# Reshaping a nanobody against a Pseudomonas I78 family peptidase inhibitor

The nanobody covers two helical stretches and the intervening loop on its target, a peptidase inhibitor I78 family protein from Pseudomonas. Nothing here has been made or assayed; structures and binding outcomes alike are computed.

Target: MTNDILAPARHVIGSRYVESVKPYILELTGLAIAVGPKDITTMDIRTDRVIIQADDEGVIQGLRIS

Starting nanobody: EVQLLESGGGLVQPGGSLRLSCAASGFTVRNHAFSWVRQAPGKGPEWVSGITKRRGRTYYADSVKGRFTISRDNSKNTLYLQMNSLRAEDTAVYYCAKDSPYYYEDDPDAYRGQGTLVTVSS

Computed backbone of the complex, before any changes:
């Protein structure tokens, strides 16, 4: 794994998404915006926003900056 | 070398309490974020709780909020998970997981311990 500003938070992957995980992820990464798997977000591309991806059961499958 | 060793698991009745420990060696727990993650038989891992580095802000999954407390004792280089009001659905192997600073191919499992089994049953 290369240097990765999301790396401090990747240990949450495999856990069910809850709103309280957003501030945890933001604190760990220093990013400004966290978008949950069901949240509506803008169509732009940002470098300060983490997208939290989850499966149909709400389990976090990935984190991406977009 | 970096190591995490979970302990404190066991058999407990519903409504009971346990405290899990995660003893760390090879690094200073103050400088890292940690989570407790659990895996019930036949299921994928589930994030339970997290604690940030240094100031130690704490975060919890809704399923455990109000019942579980994550903490850190820097003098003992150890993380804890206090589990109260245990339920059968809390039965799982519990792992402590250290944050990932950046990619190292040589040691992909260095960030999680072996796990400790908690069984909640009558």
């Amino acid at each position: 794994m290369t240097n990765d500003i999301l790396a401090p938070a990747r240990h949450v992957i495999g856990s069910r998404y809850v709103e309280s995980v957003k501030p945890y992820i933001l604190e760990l990464t220093g990013l400004a915006i966290a978008v949950g798997p069901k949240d509506i977000t803008t169509m732009d591309i940002r470098t300060d926003r983490v997208i939290i991806q989850a499966d149909d059961e709400g389990v976090i499958q990935g984190l991406r900056i977009s | 070398e970096v190591q995490l060793l979970e302990s404190g698991g066991g058999l407990v009745q519903p409504g009971g309490s346990l405290r899990l420990s995660c003893a760390a060696s090879g690094f200073t727990v103050r400088n890292h974020a940690f989570s407790w993650v659990r895996q019930a038989p036949g299921k994928g891992p589930e994030w339970v709780s997290g604690i940030t580095k240094r100031r130690g802000r704490t975060y919890y999954a809704d399923s455990v909020k109000g019942r579980f407390t994550i903490s850190r004792d820097n003098s003992k280089n150890t993380l804890y998970l206090q589990m109260n009001s245990l339920r059968a659905e809390d039965t799982a192997v519990y792992y402590c997981a250290k944050d990932s600073p950046y990619y190292y191919e040589d040691d992909p499992d260095a960030y999680r311990g072996q796990g400790t089994l908690v069984t909640v049953s009558s």

Numbering runs sequentially along each chain, not by an antibody scheme, and residues belong to the binder unless marked as the target's. At the outset, framework W47 lies against target V18, V21 and Y24, CDR1 and CDR2 meet the helix bearing target Y24, and CDR3 reaches toward the target's N-terminus. Each trial modifies the incumbent, the best design so far, and is compared with it.

## Trial 1: Y59→D + S100→I

Y59 in CDR2 rests on target P23 and Y24, and S100 in CDR3 on target A7. This variant's predicted engagement fades sharply. No reliable pose emerges, perhaps because a carboxylate poorly replaces an aromatic ring against those target rings.

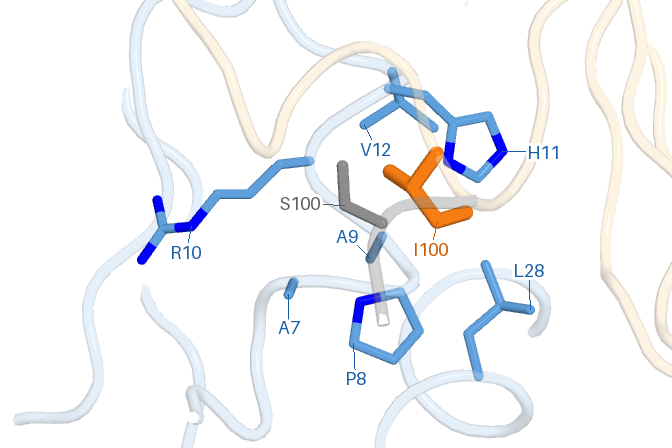
S100→I overlaid on the earlier pose, with the old side chain gray, the new one orange and target residues, including A7 and P8, blue. Throughout, dashed lines are the polar contacts of just the one model drawn; the discussion ignores those that don't recur across predictions.

## Trial 2: G50→S + Y59→W + Y102→K + Y103→F

In CDR2, G50 grazes target Y24, which Y59 also covers; in CDR3, Y102 brushes the target's N-terminus and Y103 meets target T2. Following these substitutions, the complex shows severely impaired predicted binding. It cannot be placed confidently, and no single change can be blamed.

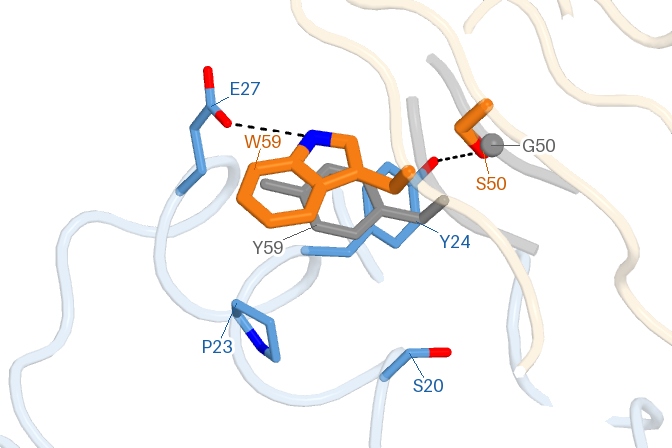
Y59→W and G50→S beside target S20, P23, Y24 and E27.

## Trial 3: E105→P + D107→N

In CDR3, E105 skims target M1, while D107 has no lasting contact. If these substitutions are made, binding is expected to be better, so both carry forward.

Neither new residue holds the target. Elsewhere, T52 trades target Y24 for L28, Y103 trades target T2 for I13, and Y59 gains target E27. A stiffer, less acidic loop may settle the binder differently.

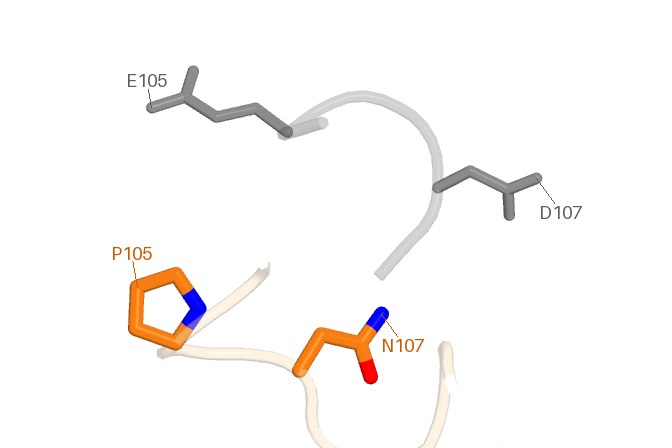
E105→P and D107→N, with the old binder overlaid on the new pose and no target residue close enough to draw.

## Trial 4: T52→Q

T52 in CDR2 leans on target L28. The variant's modelled engagement intensifies, and it becomes the incumbent.

Q52 lies against target E27 and L28 and hydrogen-bonds to that glutamate's backbone and side chain. Y59 also gains a hydrogen bond to target E27, though Y60 loses its backbone bond to target S20. Glutamine's longer reach and amide donor plausibly explain the gain.

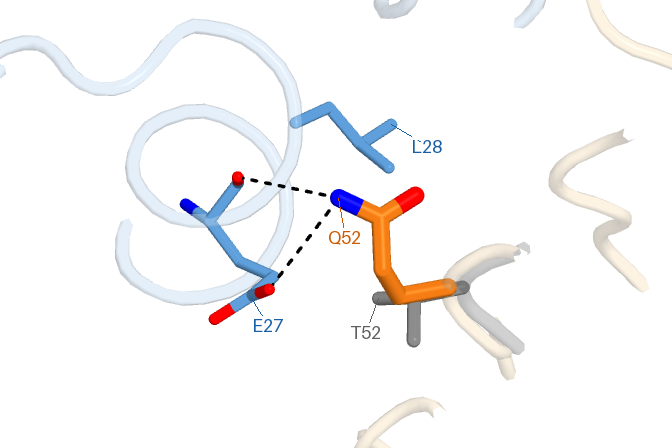
T52→Q beside target E27 and L28.

## Trial 5: Q52→T + D109→F

Q52 bonds to target E27, whereas D109 in CDR3 has no steady partner. Following this pair, the complex shows impaired predicted binding.

F109 reaches target G14 and Y60 regains its bond, but positions 52 and 59 lose their hydrogen bonds to target E27, and Y111 leaves target H11. Those losses probably outweigh the gains.

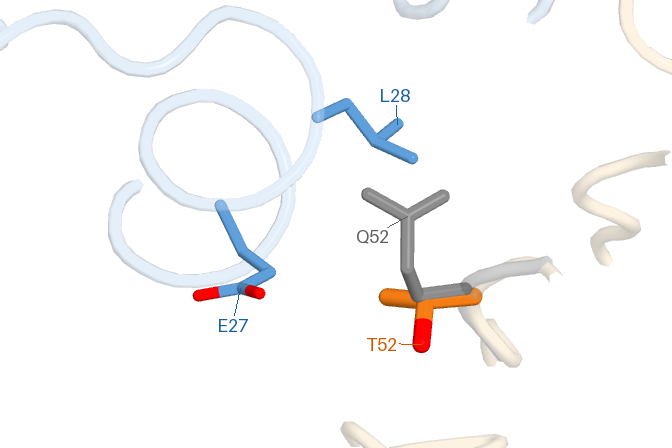
Q52→T beside target E27 and L28.

## Trial 6: D99→S

D99 in CDR3 sits against target P8. With serine here, binding is expected to be poorer.

S99 still meets target P8, so the contacts do not explain the decline. The carboxylate may help shape CDR3 or contribute electrostatically.

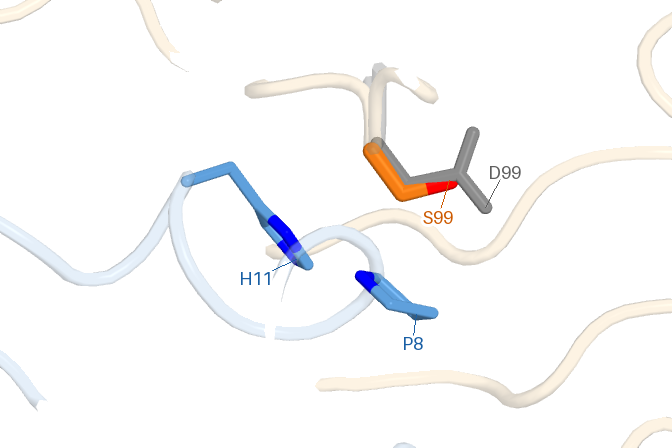
D99→S near target P8 and H11.

## Trial 7: F34→L + Q52→R + R57→Q + K98→G

The backbone of F34 in CDR1 bonds to target Y24, and K98 grazes target H11. Target E27 receives hydrogen bonds from Q52 and a salt bridge from R57. The variant's computed engagement falls steeply, leaving no dependable pose. Disturbing the glutamate's partners is one possible cause, and altered packing within the nanobody another.

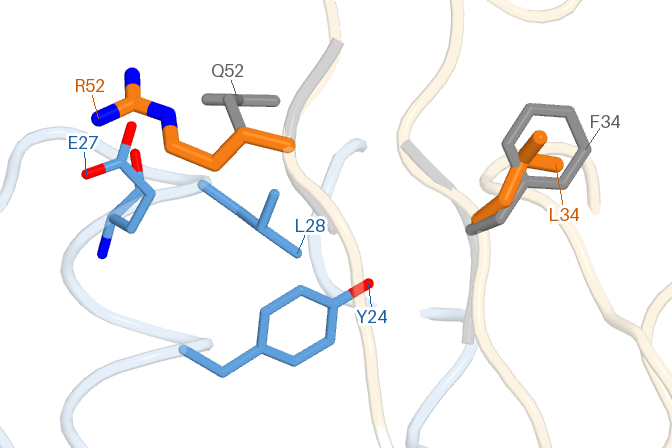
Q52→R and F34→L overlaid on the earlier pose, with target Y24, E27 and L28.

## Trial 8: D99→T + P101→L

D99 contacts target P8, and P101 just reaches target A7. After both substitutions, the complex shows greatly impaired predicted binding. Its geometry is uncertain; adding a branched residue while removing a proline could reshape CDR3.

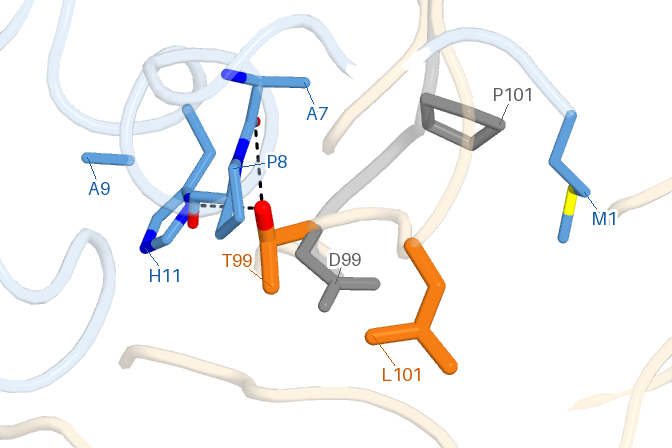
D99→T and P101→L near target A7, P8 and H11.

## Trial 9: A33→Q + A97→Q + K98→L + Y111→T

A33 in CDR1 touches target L28, while A97, Y111 and, marginally, K98 meet target H11. If all four change, binding is expected to be much poorer. No convincing arrangement results. Crowding at target L28 or loss of the ring against target H11 might contribute.

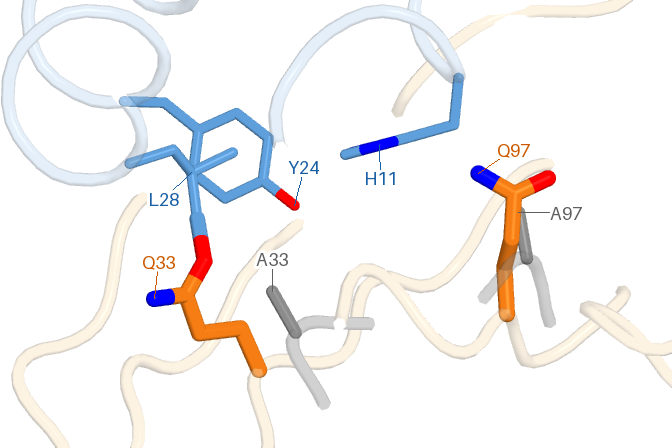
A33→Q and A97→Q with target H11, Y24 and L28.

## Trial 10: D99→T

Threonine alone now replaces the aspartate against target P8. Predicted engagement fades markedly.

T99 touches target P8 and H11, but Y103 loses target I13 and Y111 loses target H11. Both serine and threonine remove the charge, suggesting that it matters, and threonine's branching may also displace its neighbors.

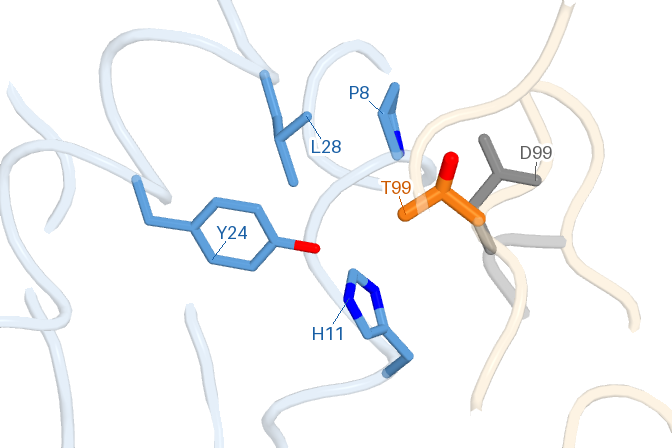
D99→T with target P8, H11, Y24 and L28.

## Trial 11: F34→Y + Y103→E

F34 bonds through its backbone to target Y24, and Y103 lies across target R10 and I13. Following these substitutions, modelled binding is heavily impaired.

Y34 keeps the backbone bond, but E103 finds no stable contact despite the nearby arginine. This patch seems to favor a broad ring over a complementary charge, although the extra hydroxyl at 34 could also cost something.

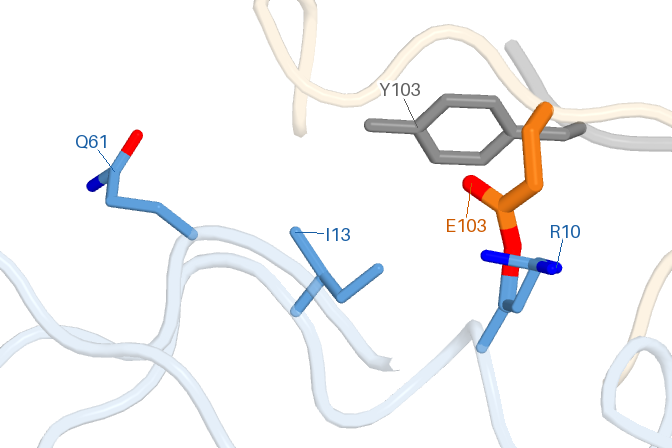
Y103→E near target R10, I13 and Q61.

## Trial 12: A97→Q + P101→G + Y104→D + D109→F

Within CDR3, A97 touches target H11, P101 skims target A7, and Y104 and D109 lack steady partners. With these substitutions, binding is expected to be better, and all four enter the incumbent.

Q97 hydrogen-bonds to the backbone of target H11, and F109 covers target G14, where the absence of a side chain lets a ring approach closely. S35 exchanges hydrogen bonds to target H11 and Y24 for packing against the latter, and R57 loses its salt bridge. The new contacts may drive the gain, but Q97 and F109 each appear in an earlier losing combination, and neither is tested alone.

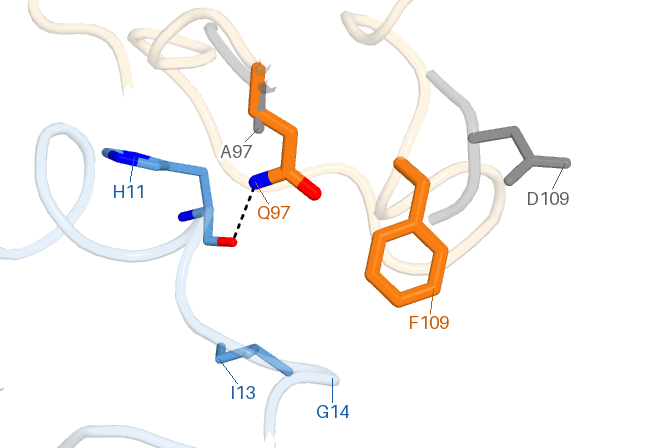
A97→Q and D109→F beside target H11, I13 and G14.

## Trial 13: F34→M + Q52→T

F34 and Q52 hydrogen-bond to target Y24 and E27, respectively. The variant's predicted engagement weakens.

M34 only grazes target Y24, and S35 stops resting on it. T52 touches target E27 and L28 without hydrogen bonding. R57 recovers its salt bridge, apparently too little to compensate.

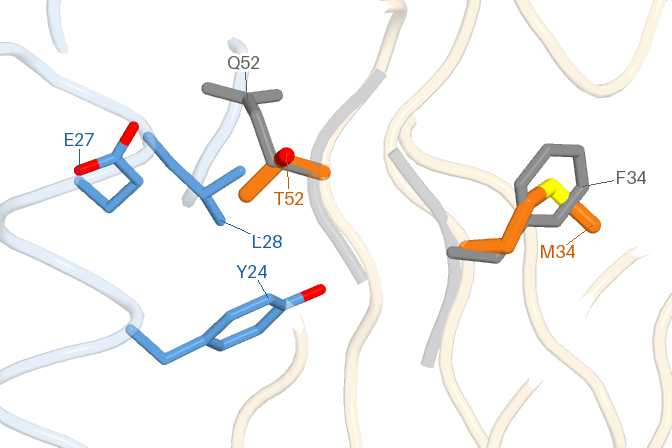
Q52→T and F34→M with target Y24, E27 and L28.

## Trial 14: Y59→L + F109→D

Y59 spans target P23, Y24 and E27, bonding to the last, and F109 covers target G14. Following this pair, the complex shows far weaker computed binding. No trustworthy pose remains, possibly because aromatic contacts vanish from separate parts of the site.

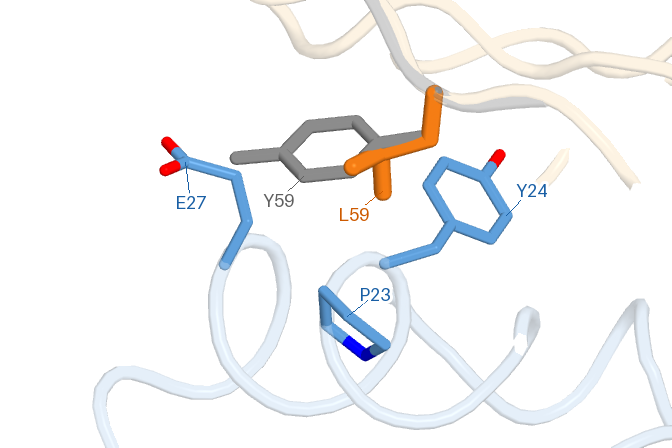
Y59→L overlaid on the earlier pose, with target P23, Y24 and E27.

## Trial 15: G50→K + D99→N

G50 lightly touches target Y24, and D99 meets target P8. If both are replaced, binding is predicted to be far poorer. The pose is unresolved; lysine may not fit, and asparagine again removes the charge at 99.

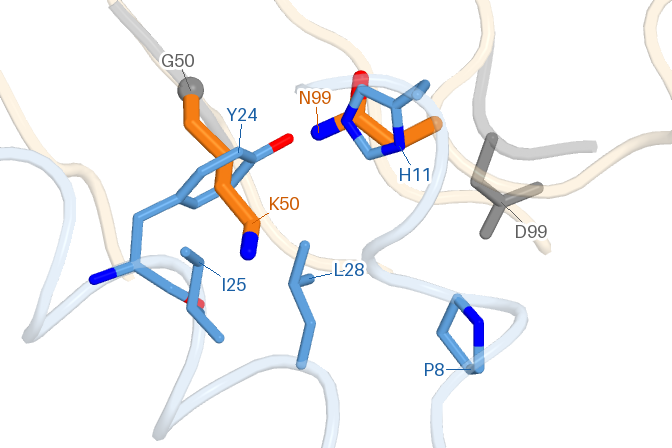
D99→N and G50→K overlaid on the earlier pose, near target P8, H11 and Y24.

## Trial 16: S35→F + Q52→G + Y59→F + F109→I

S35 rests on target Y24, Q52 and Y59 bond to target E27, and F109 lies over target G14. Modelled engagement drops sharply.

F35 contacts target H11, V12 and Y24, and F59 keeps the ring's packing, but the hydrogen bonds to target E27 disappear. G52 merely brushes target L28, and I109 target I13. Added bulk at 35 seemingly cannot offset these losses, and may itself be harmful.

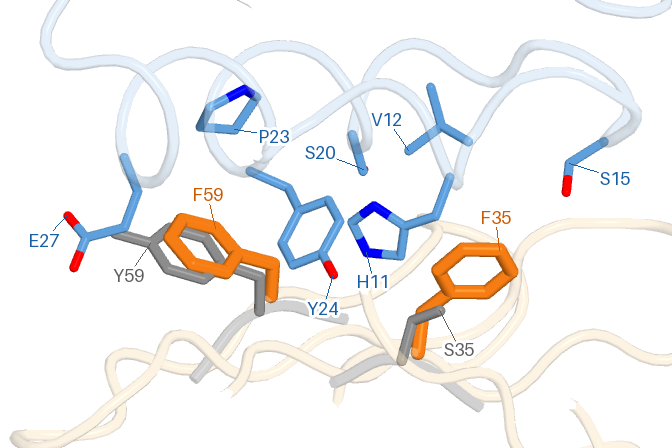
Y59→F and S35→F with target H11, V12, P23, Y24 and E27.

## Trial 17: G50→R

G50 sits at the edge of contact with target Y24. Following this substitution, predicted binding is severely impaired, with no credible pose. Serine, lysine and arginine here all occur in strongly disfavored variants, suggesting limited room, though only arginine is tested alone.

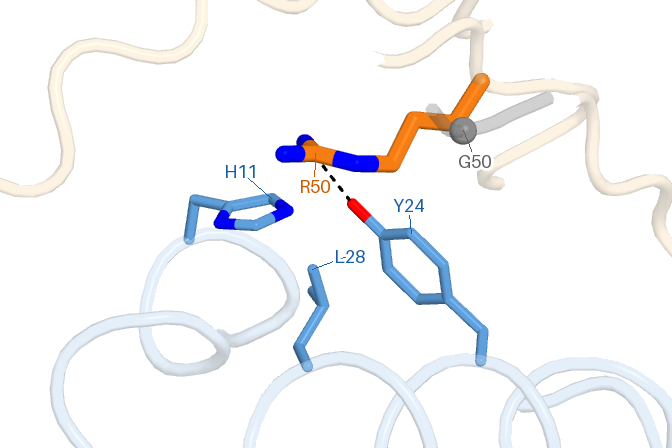
G50→R near target H11, Y24 and L28.

## The resulting design and what the target favors

The best design comes from trial 12 and carries T52→Q + A97→Q + P101→G + Y104→D + E105→P + D107→N + D109→F. Its predicted binding is far better than the starting nanobody's, with moderate confidence in the modelled interface.

Final nanobody: EVQLLESGGGLVQPGGSLRLSCAASGFTVRNHAFSWVRQAPGKGPEWVSGIQKRRGRTYYADSVKGRFTISRDNSKNTLYLQMNSLRAEDTAVYYCQKDSGYYDPDNPFAYRGQGTLVTVSS

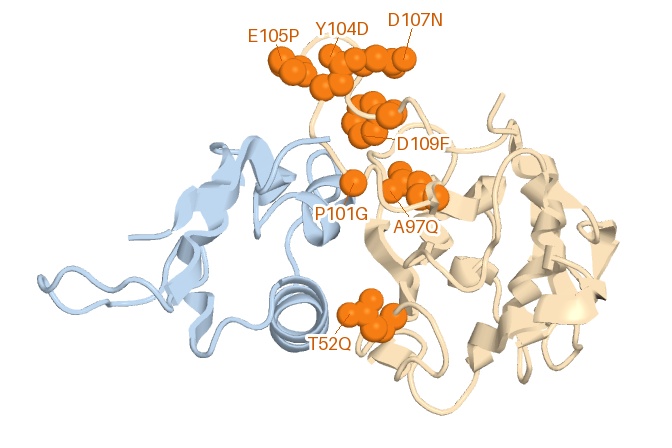
The final complex, with the target pale blue, the binder pale orange and side chains that differ from the start as orange spheres.

The predictions favor aromatic cover around target Y24, supplied by W47 and Y59, alongside the backbone bond from F34. Target E27 suits hydrogen-bond donors with enough reach: glutamine at 52, the only gain shown in isolation, and probably the hydroxyl of Y59.

On the other helix and the adjoining loop, they favor aspartate at 99 beside target P8. With less certainty, they also favor glutamine at 97 for the backbone of target H11, and rings at 103 and 109 over target R10, I13 and G14. They argue against a long side chain at 50, replacing D99 even with a small polar residue, and trading the contacting aromatic rings for acids.